# Reshaping a minibinder against ribonuclease P protein

The target was the ribonuclease P protein component from Bacillales.

Target sequence: MKKEHRLRKNEDFQTVFKHGKSVANRQFVVYTFDRNDQDPSRFGLSISKKIGNAVTRNRIKRLVKEVIRHQLDHLPLGQDVVIIARKPVATMDFHDVNKSIHHVFRVAGLMNRNVRQSRS

Starting binder: MTREELIKKAKELLEKVKKEVKGKSKELKDKFDEAEEAFLNYAGAIPKDDKKILDNEATKAILRFMDAVDDDEFHILLLMMKVGEVQKELRKQ

Predicted structure:
């Protein structure tokens, strides 16, 4: 996932947690914050150490990043998104992660194509 | 909703979570107590308090509690997420 799509600063995570809306399914908790701009959306992952060791957590990170990369064309601009993986994700494959992320992004309203342009 | 109504709603939600964590692990109960205290410190902040510090501490404590919730306790997670939504509404006041 390109650097422009990475949410990295602790301050930016805090903004999303404090001011963003939250949704969940059994696999993921998602916070979304609308920056109200036309810059690329940014994604941050939070993976509890309780889910597994560093190898497991890095695998989950790679899976989620790959899923997001495949979905970028269907996602709006100007969003800061924090994705929190819950314990069931530790044993999921790419297909399962893809279905779950798609589902929770839909619940979060991130799959709405009309965010592309304001009408004049 | 008024500030008083939001605080009442949050206290009701916190009582529901408190009942659900009874008999659960010590870790979960301790993290609930921390989140409840931090939230109520934020909600009860007076003008001399640093509301940003209290807000950040409540946010962190709620997230720590949510991390401690097991997958078979998803309903507890959802209740605490509602407390977080009330905190967001209080922030707009």
């Amino acid at each position: 996932m390109k650097k422009e799509h990475r949410l990295r600063k602790n301050e930016d995570f805090q903004t999303v947690f404090k001011h963003g809306k939250s949704v969940a399914n059994r696999q993921f908790v998602v916070y979304t914050f609308d920056r109200n701009d036309q810059d690329p959306s940014r994604f941050g992952l939070s993976i509890s150490k309780k889910i597994g060791n560093a190898v497991t957590r890095n695998r989950i990170k790679r899976l989620v990043k790959e899923v997001i990369r495949h979905q970028l064309d269907h996602l709006p601009l100007g969003q800061d998104v924090v994705i929190i993986a819950r314990k069931p994700v530790a044993t999921m494959d790419f297909h399962d992660v893809n279905k779950s992320i798609h589902h929770v992004f839909r619940v979060a309203g991130l799959m709405n194509r009309n965010v592309r342009q304001s009408r004049s | 909703m008024t500030r008083e109504e939001l605080i009442k709603k949050a206290k009701e939600l916190l009582e529901k979570v408190k009942k659900e964590v009874k008999g659960k692990s010590k870790e979960l109960k301790d993290k609930f107590d921390e989140a409840e205290e931090a939230f109520l410190n934020y909600a009860g902040a007076i003008p001399k308090d640093d509301k940003k510090i209290l807000d950040n501490e409540a946010t962190k404590a709620i997230l720590r509690f949510m991390d401690a919730v097991d997958d078979d306790e998803f309903h507890i997670l959802l209740l605490m997420m509602k407390v977080g939504e009330v905190q967001k509404e209080l922030r707009k006041q």

Every structure and outcome described here was predicted by computation rather than measured.

## Helix 3 and its surroundings

Round 1 changed binder Asn56 to Asp in helix 3, where the asparagine hydrogen-bonded to target Lys18. The prediction was that the target would find this variant an essentially unchanged partner. Asp56 formed a salt bridge with that lysine, but binder Lys52 now lay near it too, so repulsion may have offset the attraction. The starting design remained the incumbent, the best design so far and the basis for the next round.

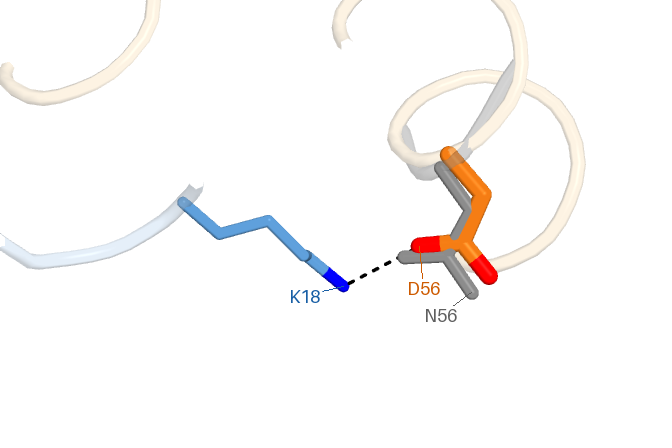
Binder Asn56 to Asp beside target Lys18, with the old side chain gray, the new one orange and the target blue. Here and below, any dashes link polar atoms that lie close in one sampled model; the discussion ignores those that don't recur across predictions.

Round 2 changed binder Asp30 to Glu, at a helix 2 position with no stable target contact. Neither the incumbent nor the variant emerged as the better predicted binder. The longer side chain kept its charge and still found no lasting partner.

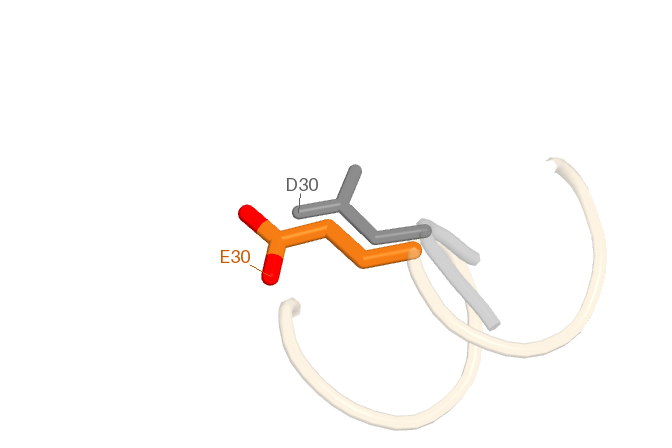
Binder Asp30 to Glu, with no target residue near enough to draw.

Round 3 changed binder Asp55 to Tyr in helix 3, where the aspartate formed a salt bridge with target Lys18. This seemed to leave predicted affinity about where it was. Tyr55 lay against the lysine and hydrogen-bonded to its backbone, and binder Asp67 gained a salt bridge to target Lys50. However, binder Asn56 and Arg91 lost their hydrogen bonds to target Lys18, suggesting an even trade.

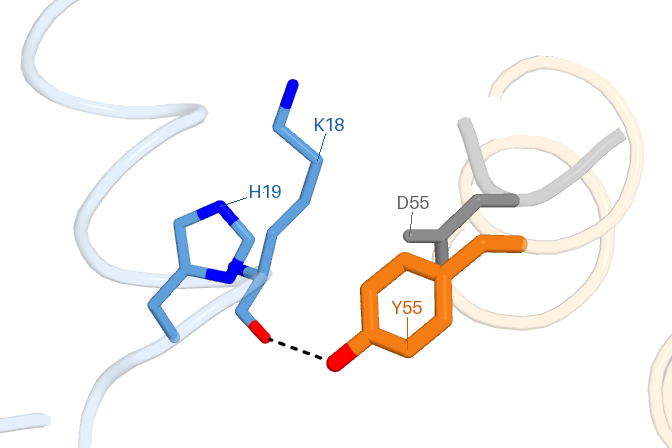
Binder Asp55 to Tyr, with target Lys18 and His19.

Round 4 combined Lys48 to Ala, Asp49 to Gly and Leu54 to Ala in binder helix 3. None of the old residues consistently touched the target. With these replacements, the binder's predicted hold tightened greatly, and the variant became the incumbent. The new residues made no stable target contacts either, so the contacts did not explain the gain. An effect on the binder's own conformation was possible, but no single replacement could be credited.

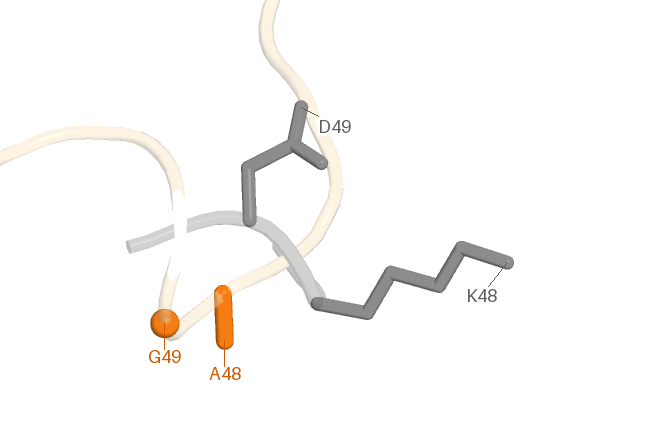
Binder Lys48 to Ala and Asp49 to Gly, with no target residue close enough to show.

Round 5 tried binder Asn56 to Asp on the new incumbent, whose asparagine still hydrogen-bonded to target Lys18. The replacement left the modelled hold much as it was and was not kept. Again a salt bridge formed while binder Lys52 approached the same target lysine, a reminder that neighboring charges may cancel the value of a new pair.

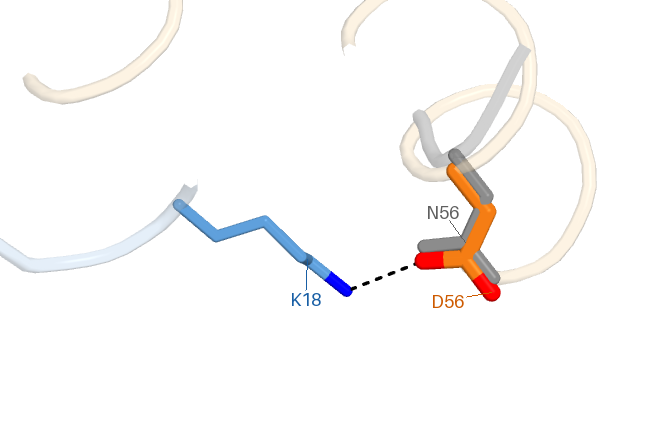
Binder Asn56 to Asp, next to target Lys18.

## The loop before helix 4 and the face of helix 3

Round 6 changed binder Asp71 to Ser. This loop aspartate rested against target Pro88 and made a backbone hydrogen bond to target Arg26. Set against the incumbent, the variant was a weaker predicted binder and was dropped. Ser71 kept the proline contact but lost the hydrogen bond. Side chains influence backbone geometry, so aspartate may have supported a more suitable loop shape.

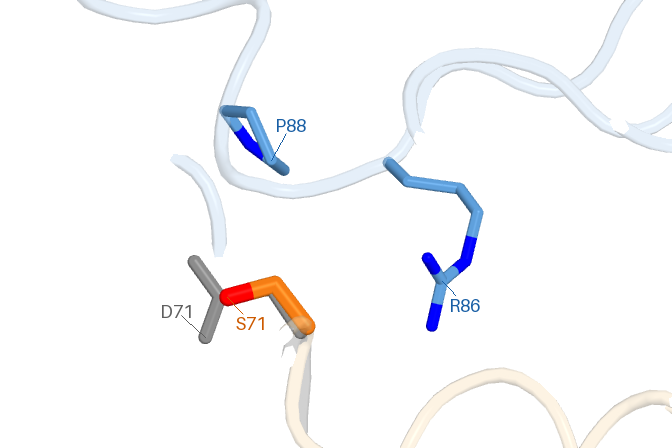
Binder Asp71 to Ser, with target Arg86 and Pro88.

Round 7 combined binder Lys24 to Gly, Asp70 to Glu and Lys88 to Ala. The first, in a loop, had no stable target contact; Asp70, also in a loop, made a backbone hydrogen bond to target Arg86; and Lys88 in helix 4 leaned on target His19. The target was predicted to find this variant a far looser partner, and the incumbent stayed. Binder Glu70 only grazed target Arg86 and Lys87, binder Ala88 hardly reached target Lys18, and binder Asp55 lost its salt bridge. Disturbed loops may have contributed, though the replacements were not tested separately.

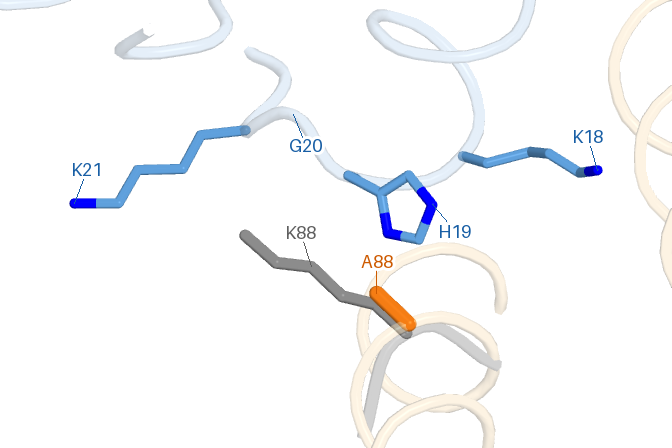
Binder Lys88 to Ala, with target Lys18, His19, Gly20 and Lys21.

Round 8 changed binder Thr59 to Val in helix 3, where the threonine sat against target Lys18. Of the two designs, the variant was the better predicted binder, and it became the incumbent. Val59 only brushed target Phe17 and Lys18, so added contact did not explain the result. Valine has a methyl where threonine has a hydroxyl, which may have suited the nearby aromatic ring and the lysine's hydrocarbon stem.

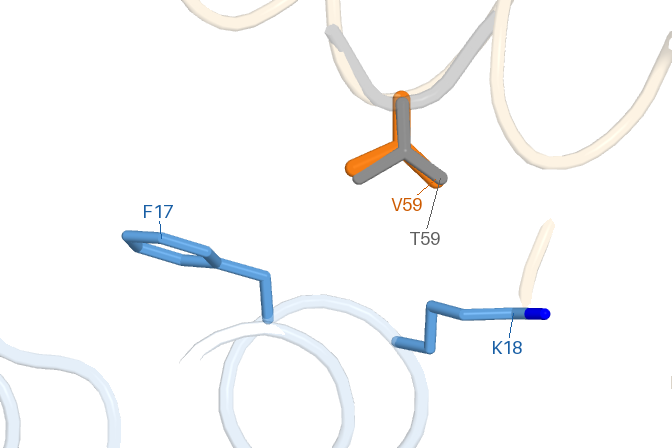
Binder Thr59 to Val, with target Phe17 and Lys18.

Round 9 combined binder Glu27 to Tyr, Val59 to Leu and Leu63 to Trp. Glu27 in helix 2 formed a salt bridge with target Lys50, Val59 lightly touched target Phe17 and Lys18, and Leu63 nestled against target Phe17 and Tyr31. The set appeared to leave predicted affinity far lower and was discarded. Binder Tyr27 scarcely met target Lys50, binder Leu59 pressed on target Lys18, and binder Trp63 contacted target Phe17 and Ile84. Binder Asp55 also lost its salt bridge, and binder Met66 its contact with target Val29. Lost charge pairing and extra bulk on helix 3 were both plausible causes.

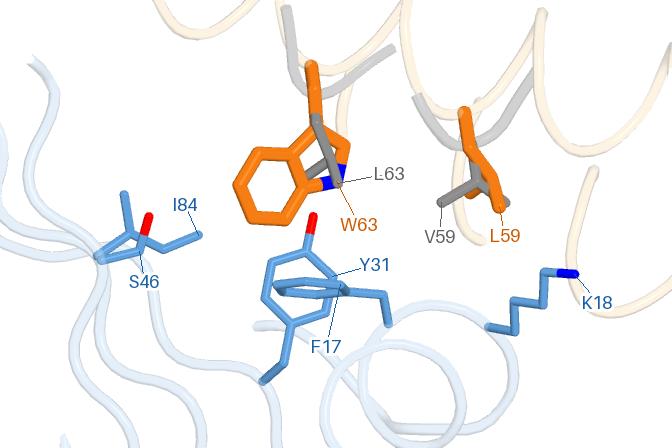
Binder Leu63 to Trp and Val59 to Leu, with target Phe17, Lys18, Tyr31, Ser46 and Ile84.

## Helix 4 and its neighbors

Round 10 combined Phe74 to His, Lys88 to Leu and Arg91 to Glu in binder helix 4. The phenylalanine covered target Ala24, Asn25 and Arg26, and the lysine touched target His19. The arginine lay along target Lys18 and His19, hydrogen-bonding to the former's backbone. With these replacements, the predicted hold loosened greatly, and the incumbent stood. The variant could not be placed reliably on the target, leaving its contacts unknown. Histidine is more polar than phenylalanine, and a charged glutamate side chain cannot donate a hydrogen bond, so both ends of the helix may have suffered.

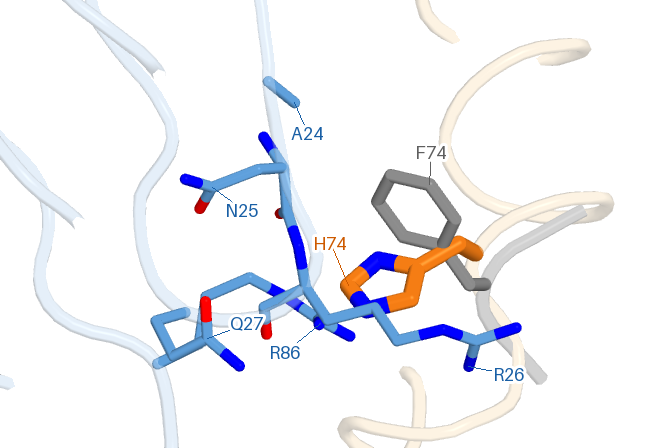
Binder Phe74 to His, overlaid on the earlier design's pose, with target Ala24, Asn25, Arg26, Gln27 and Arg86.

Round 11 combined binder Ala10 to Gly in helix 1, Pro47 to Glu in a loop and Leu78 to Lys in helix 4. Only the leucine reached the target, skimming its Ala24. The replacements left the computed hold about level with the incumbent's and were not adopted. None of the new residues made a lasting target contact. Binder Val59 settled against target Phe17 and Lys18, while binder Met66 shifted from target Val29 to Tyr31. Binder Asp71 lost its backbone hydrogen bond, suggesting that this bond alone did not account for round 6.

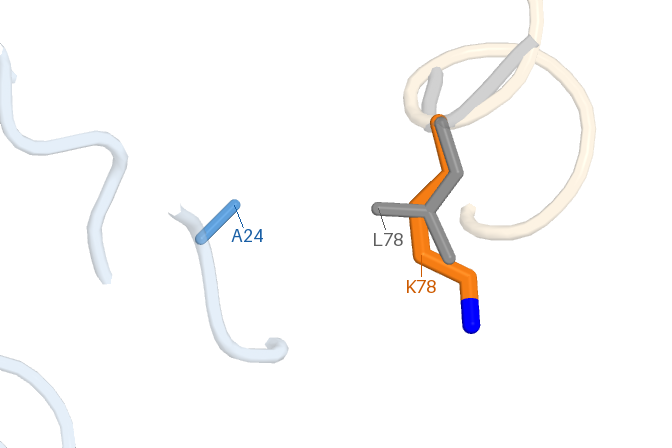
Binder Leu78 to Lys, beside target Ala24.

Round 12 combined binder Asp70 to Ser, Phe74 to Val and Arg91 to Leu. In the incumbent, the aspartate just reached target Arg86, the phenylalanine spanned target Ala24 through Arg26, and the arginine engaged target Lys18 and His19. Against that design, the variant was a far weaker predicted binder and was dropped. No dependable bound arrangement emerged. As in round 10, binder positions 74 and 91 had changed together, hinting that the broad ring, the arginine or both mattered.

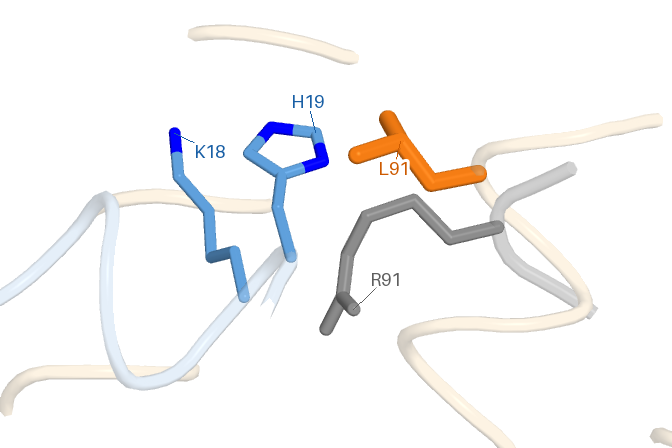
Binder Arg91 to Leu, with target Lys18 and His19.

Round 13 combined binder Glu37 to Lys in helix 2 with Ala58 to Met and Val59 to Thr in helix 3. Only the valine had touched the target, lightly, at its Phe17 and Lys18. The target was expected to find this variant much the same partner, so the incumbent remained. Thr59 rested on both residues, binder Asp67 gained contact with target Lys50, and binder Lys88 left target His19. Since restoring threonine carried no clear cost, valine's advantage may have depended on context, or the accompanying replacements may have compensated.

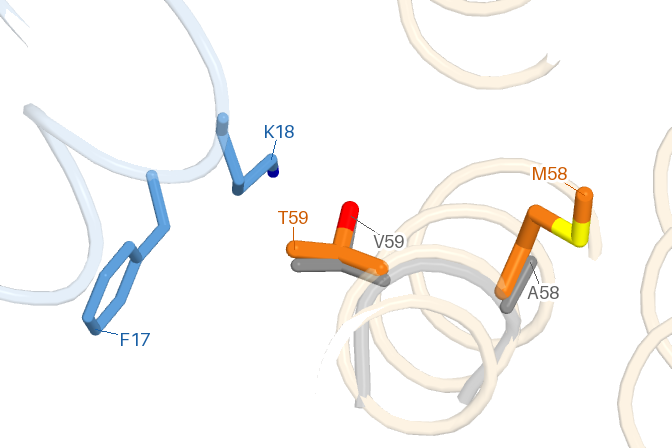
Binder Val59 to Thr and Ala58 to Met, with target Phe17 and Lys18.

Round 14 combined binder Asp55 to Tyr, Phe74 to Met and Arg91 to Ala. The aspartate paired with target Lys18, the phenylalanine covered target Ala24 through Arg26, and the arginine met target Lys18 and His19. Of the two designs, the incumbent was the better predicted binder. Binder Met74 kept target Asn25 and Arg26 but missed Ala24, and binder Ala91 made no stable contact. Binder Tyr55 again bonded to the backbone of target Lys18, while binder Val59 packed more closely and Asp67 gained a salt bridge. Because the tyrosine alone had been neutral earlier, the loss probably arose at binder position 74, 91 or both.

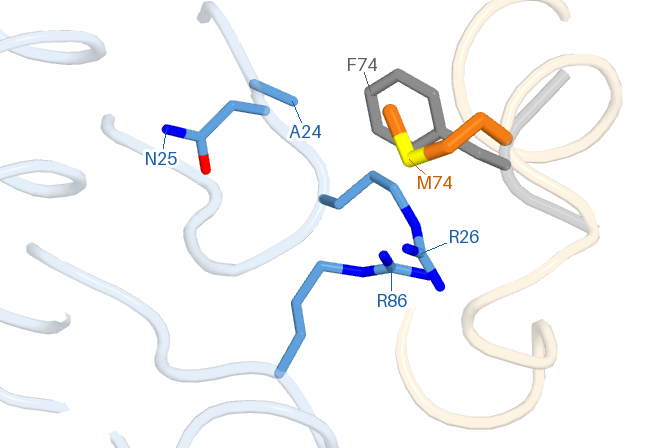
Binder Phe74 to Met, with target Ala24, Asn25, Arg26 and Arg86.

## Polar contacts and the periphery

Round 15 changed binder Asp67 to Leu in helix 3, where the aspartate hydrogen-bonded to target Ser48. This appeared to leave predicted affinity lower, and the aspartate stayed. Leu67 made only glancing contact with target Ser48, Lys50 and Ile84. Binder Leu77 gained contact with target Val29, but binder Asp71 lost its backbone hydrogen bond. A nonpolar side chain probably fitted poorly beside a hydroxyl and a positive charge.

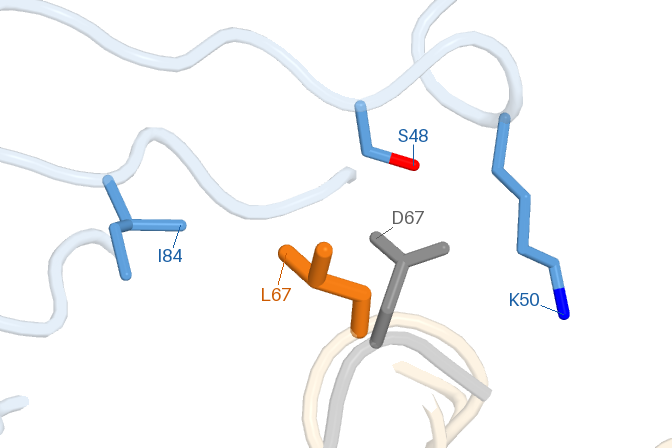
Binder Asp67 to Leu, with target Ser48, Lys50 and Ile84.

Round 16 combined binder Ile53 to Ala, Glu57 to Leu and Glu85 to Asp. The first two, in helix 3, had no lasting target contacts, while Glu85 in helix 4 hydrogen-bonded to target Ser22. With these replacements, the modelled hold was essentially unchanged, and none was kept. The shorter Asp85 only grazed the serine, suggesting that this hydrogen bond was dispensable.

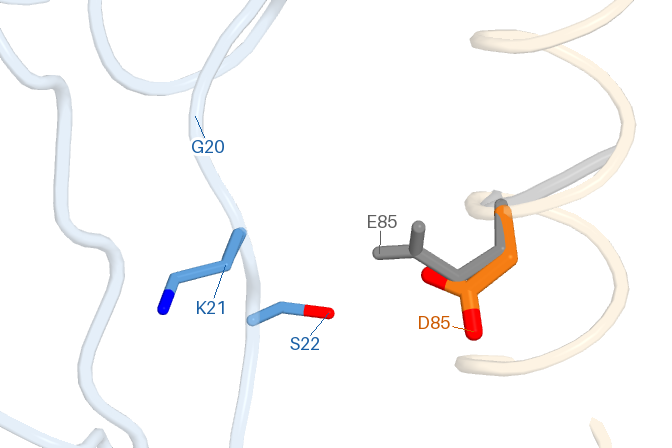
Binder Glu85 to Asp, with target Gly20, Lys21 and Ser22.

Round 17 changed binder Gly49 to Asn, at a helix 3 position without a stable target contact. This left the predicted hold about as it was, and the incumbent stayed. Asn49 found no partner either, so the gain in round 4 apparently did not require glycine itself.

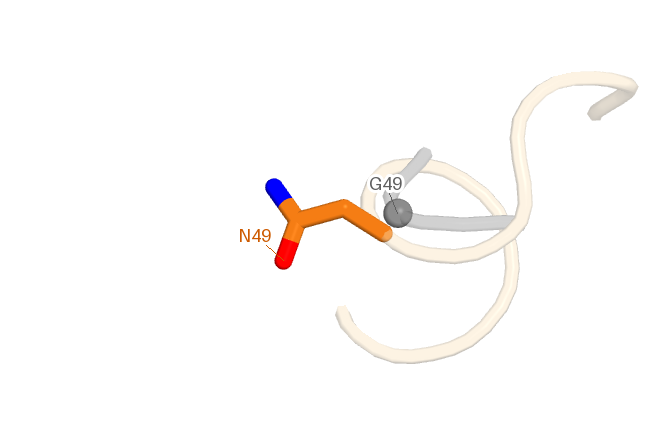
Binder Gly49 to Asn, with no target residue near enough to appear.

Round 18 combined binder Pro47 to Leu, Asp50 to Lys and Lys88 to Ala. Only Lys88 had a steady partner, target His19. Set against the incumbent, the variant was a roughly equivalent predicted binder and was not adopted. Binder Ala88 scarcely touched target Lys18, and binder Glu85 lost its hydrogen bond, while binder Val59 and Leu77 gained contact with target Phe17 and Val29, respectively. Tolerance of alanine here suggested that the large loss in round 7 involved the loop replacements.

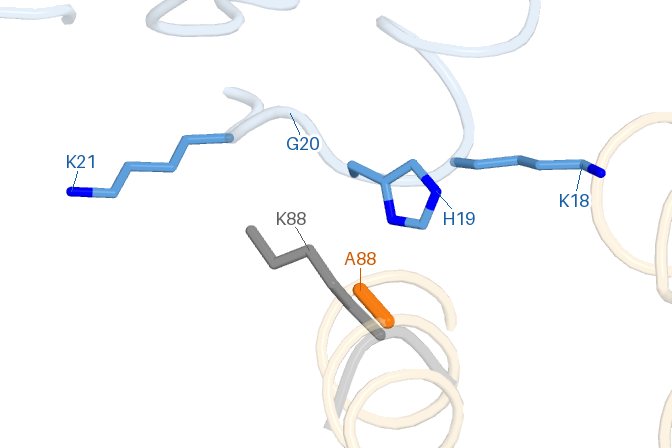
Binder Lys88 to Ala, near target Lys18, His19, Gly20 and Lys21.

## The interface as a whole

The best design was the incumbent from round 8, carrying Lys48 to Ala, Asp49 to Gly, Leu54 to Ala and Thr59 to Val. It was predicted to bind far better than the starting design.

Final binder: MTREELIKKAKELLEKVKKEVKGKSKELKDKFDEAEEAFLNYAGAIPAGDKKIADNEAVKAILRFMDAVDDDEFHILLLMMKVGEVQKELRKQ

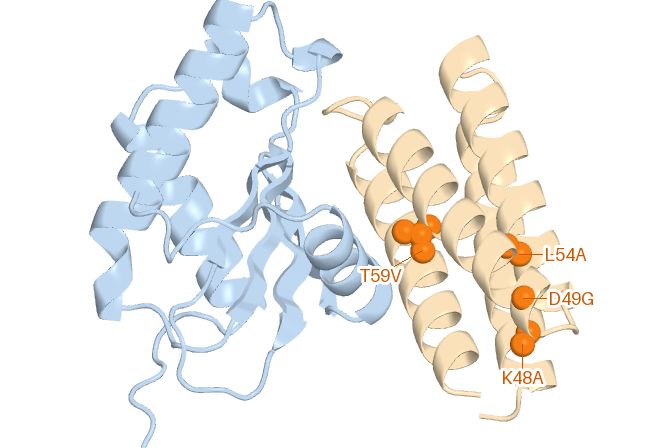
The final complex, with the target pale blue, the binder pale orange and side chains that differ from the start as orange spheres.

The predictions favored a nonpolar center, with binder Leu63 against target Phe17 and Tyr31, and binder Phe74 across target Ala24 through Arg26. Binder Met66, Leu77 and Met81 added packing but were never varied. Polar contacts surrounded this center: binder Glu27 with target Lys50, binder Asp67 with target Ser48, and binder Asp55, Asn56 and Arg91 around target Lys18.

Single replacements in the binder favored aspartate over leucine at 67, aspartate over serine at 71 and, in one context, valine over threonine at 59. Support for an acid at 27, a medium-sized hydrophobic residue at 63, phenylalanine at 74 and arginine at 91 came only from combined replacements. So did the largest gain, from small residues at 48, 49 and 54 outside the contact surface.

Binder positions 55, 56, 85 and 88 each tolerated an alternative without benefit. The predictions disfavored enlarging residues 59 and 63 while removing the charge at 27, altering loop residues 24 and 70 alongside 88, and every combination that replaced both Phe74 and Arg91.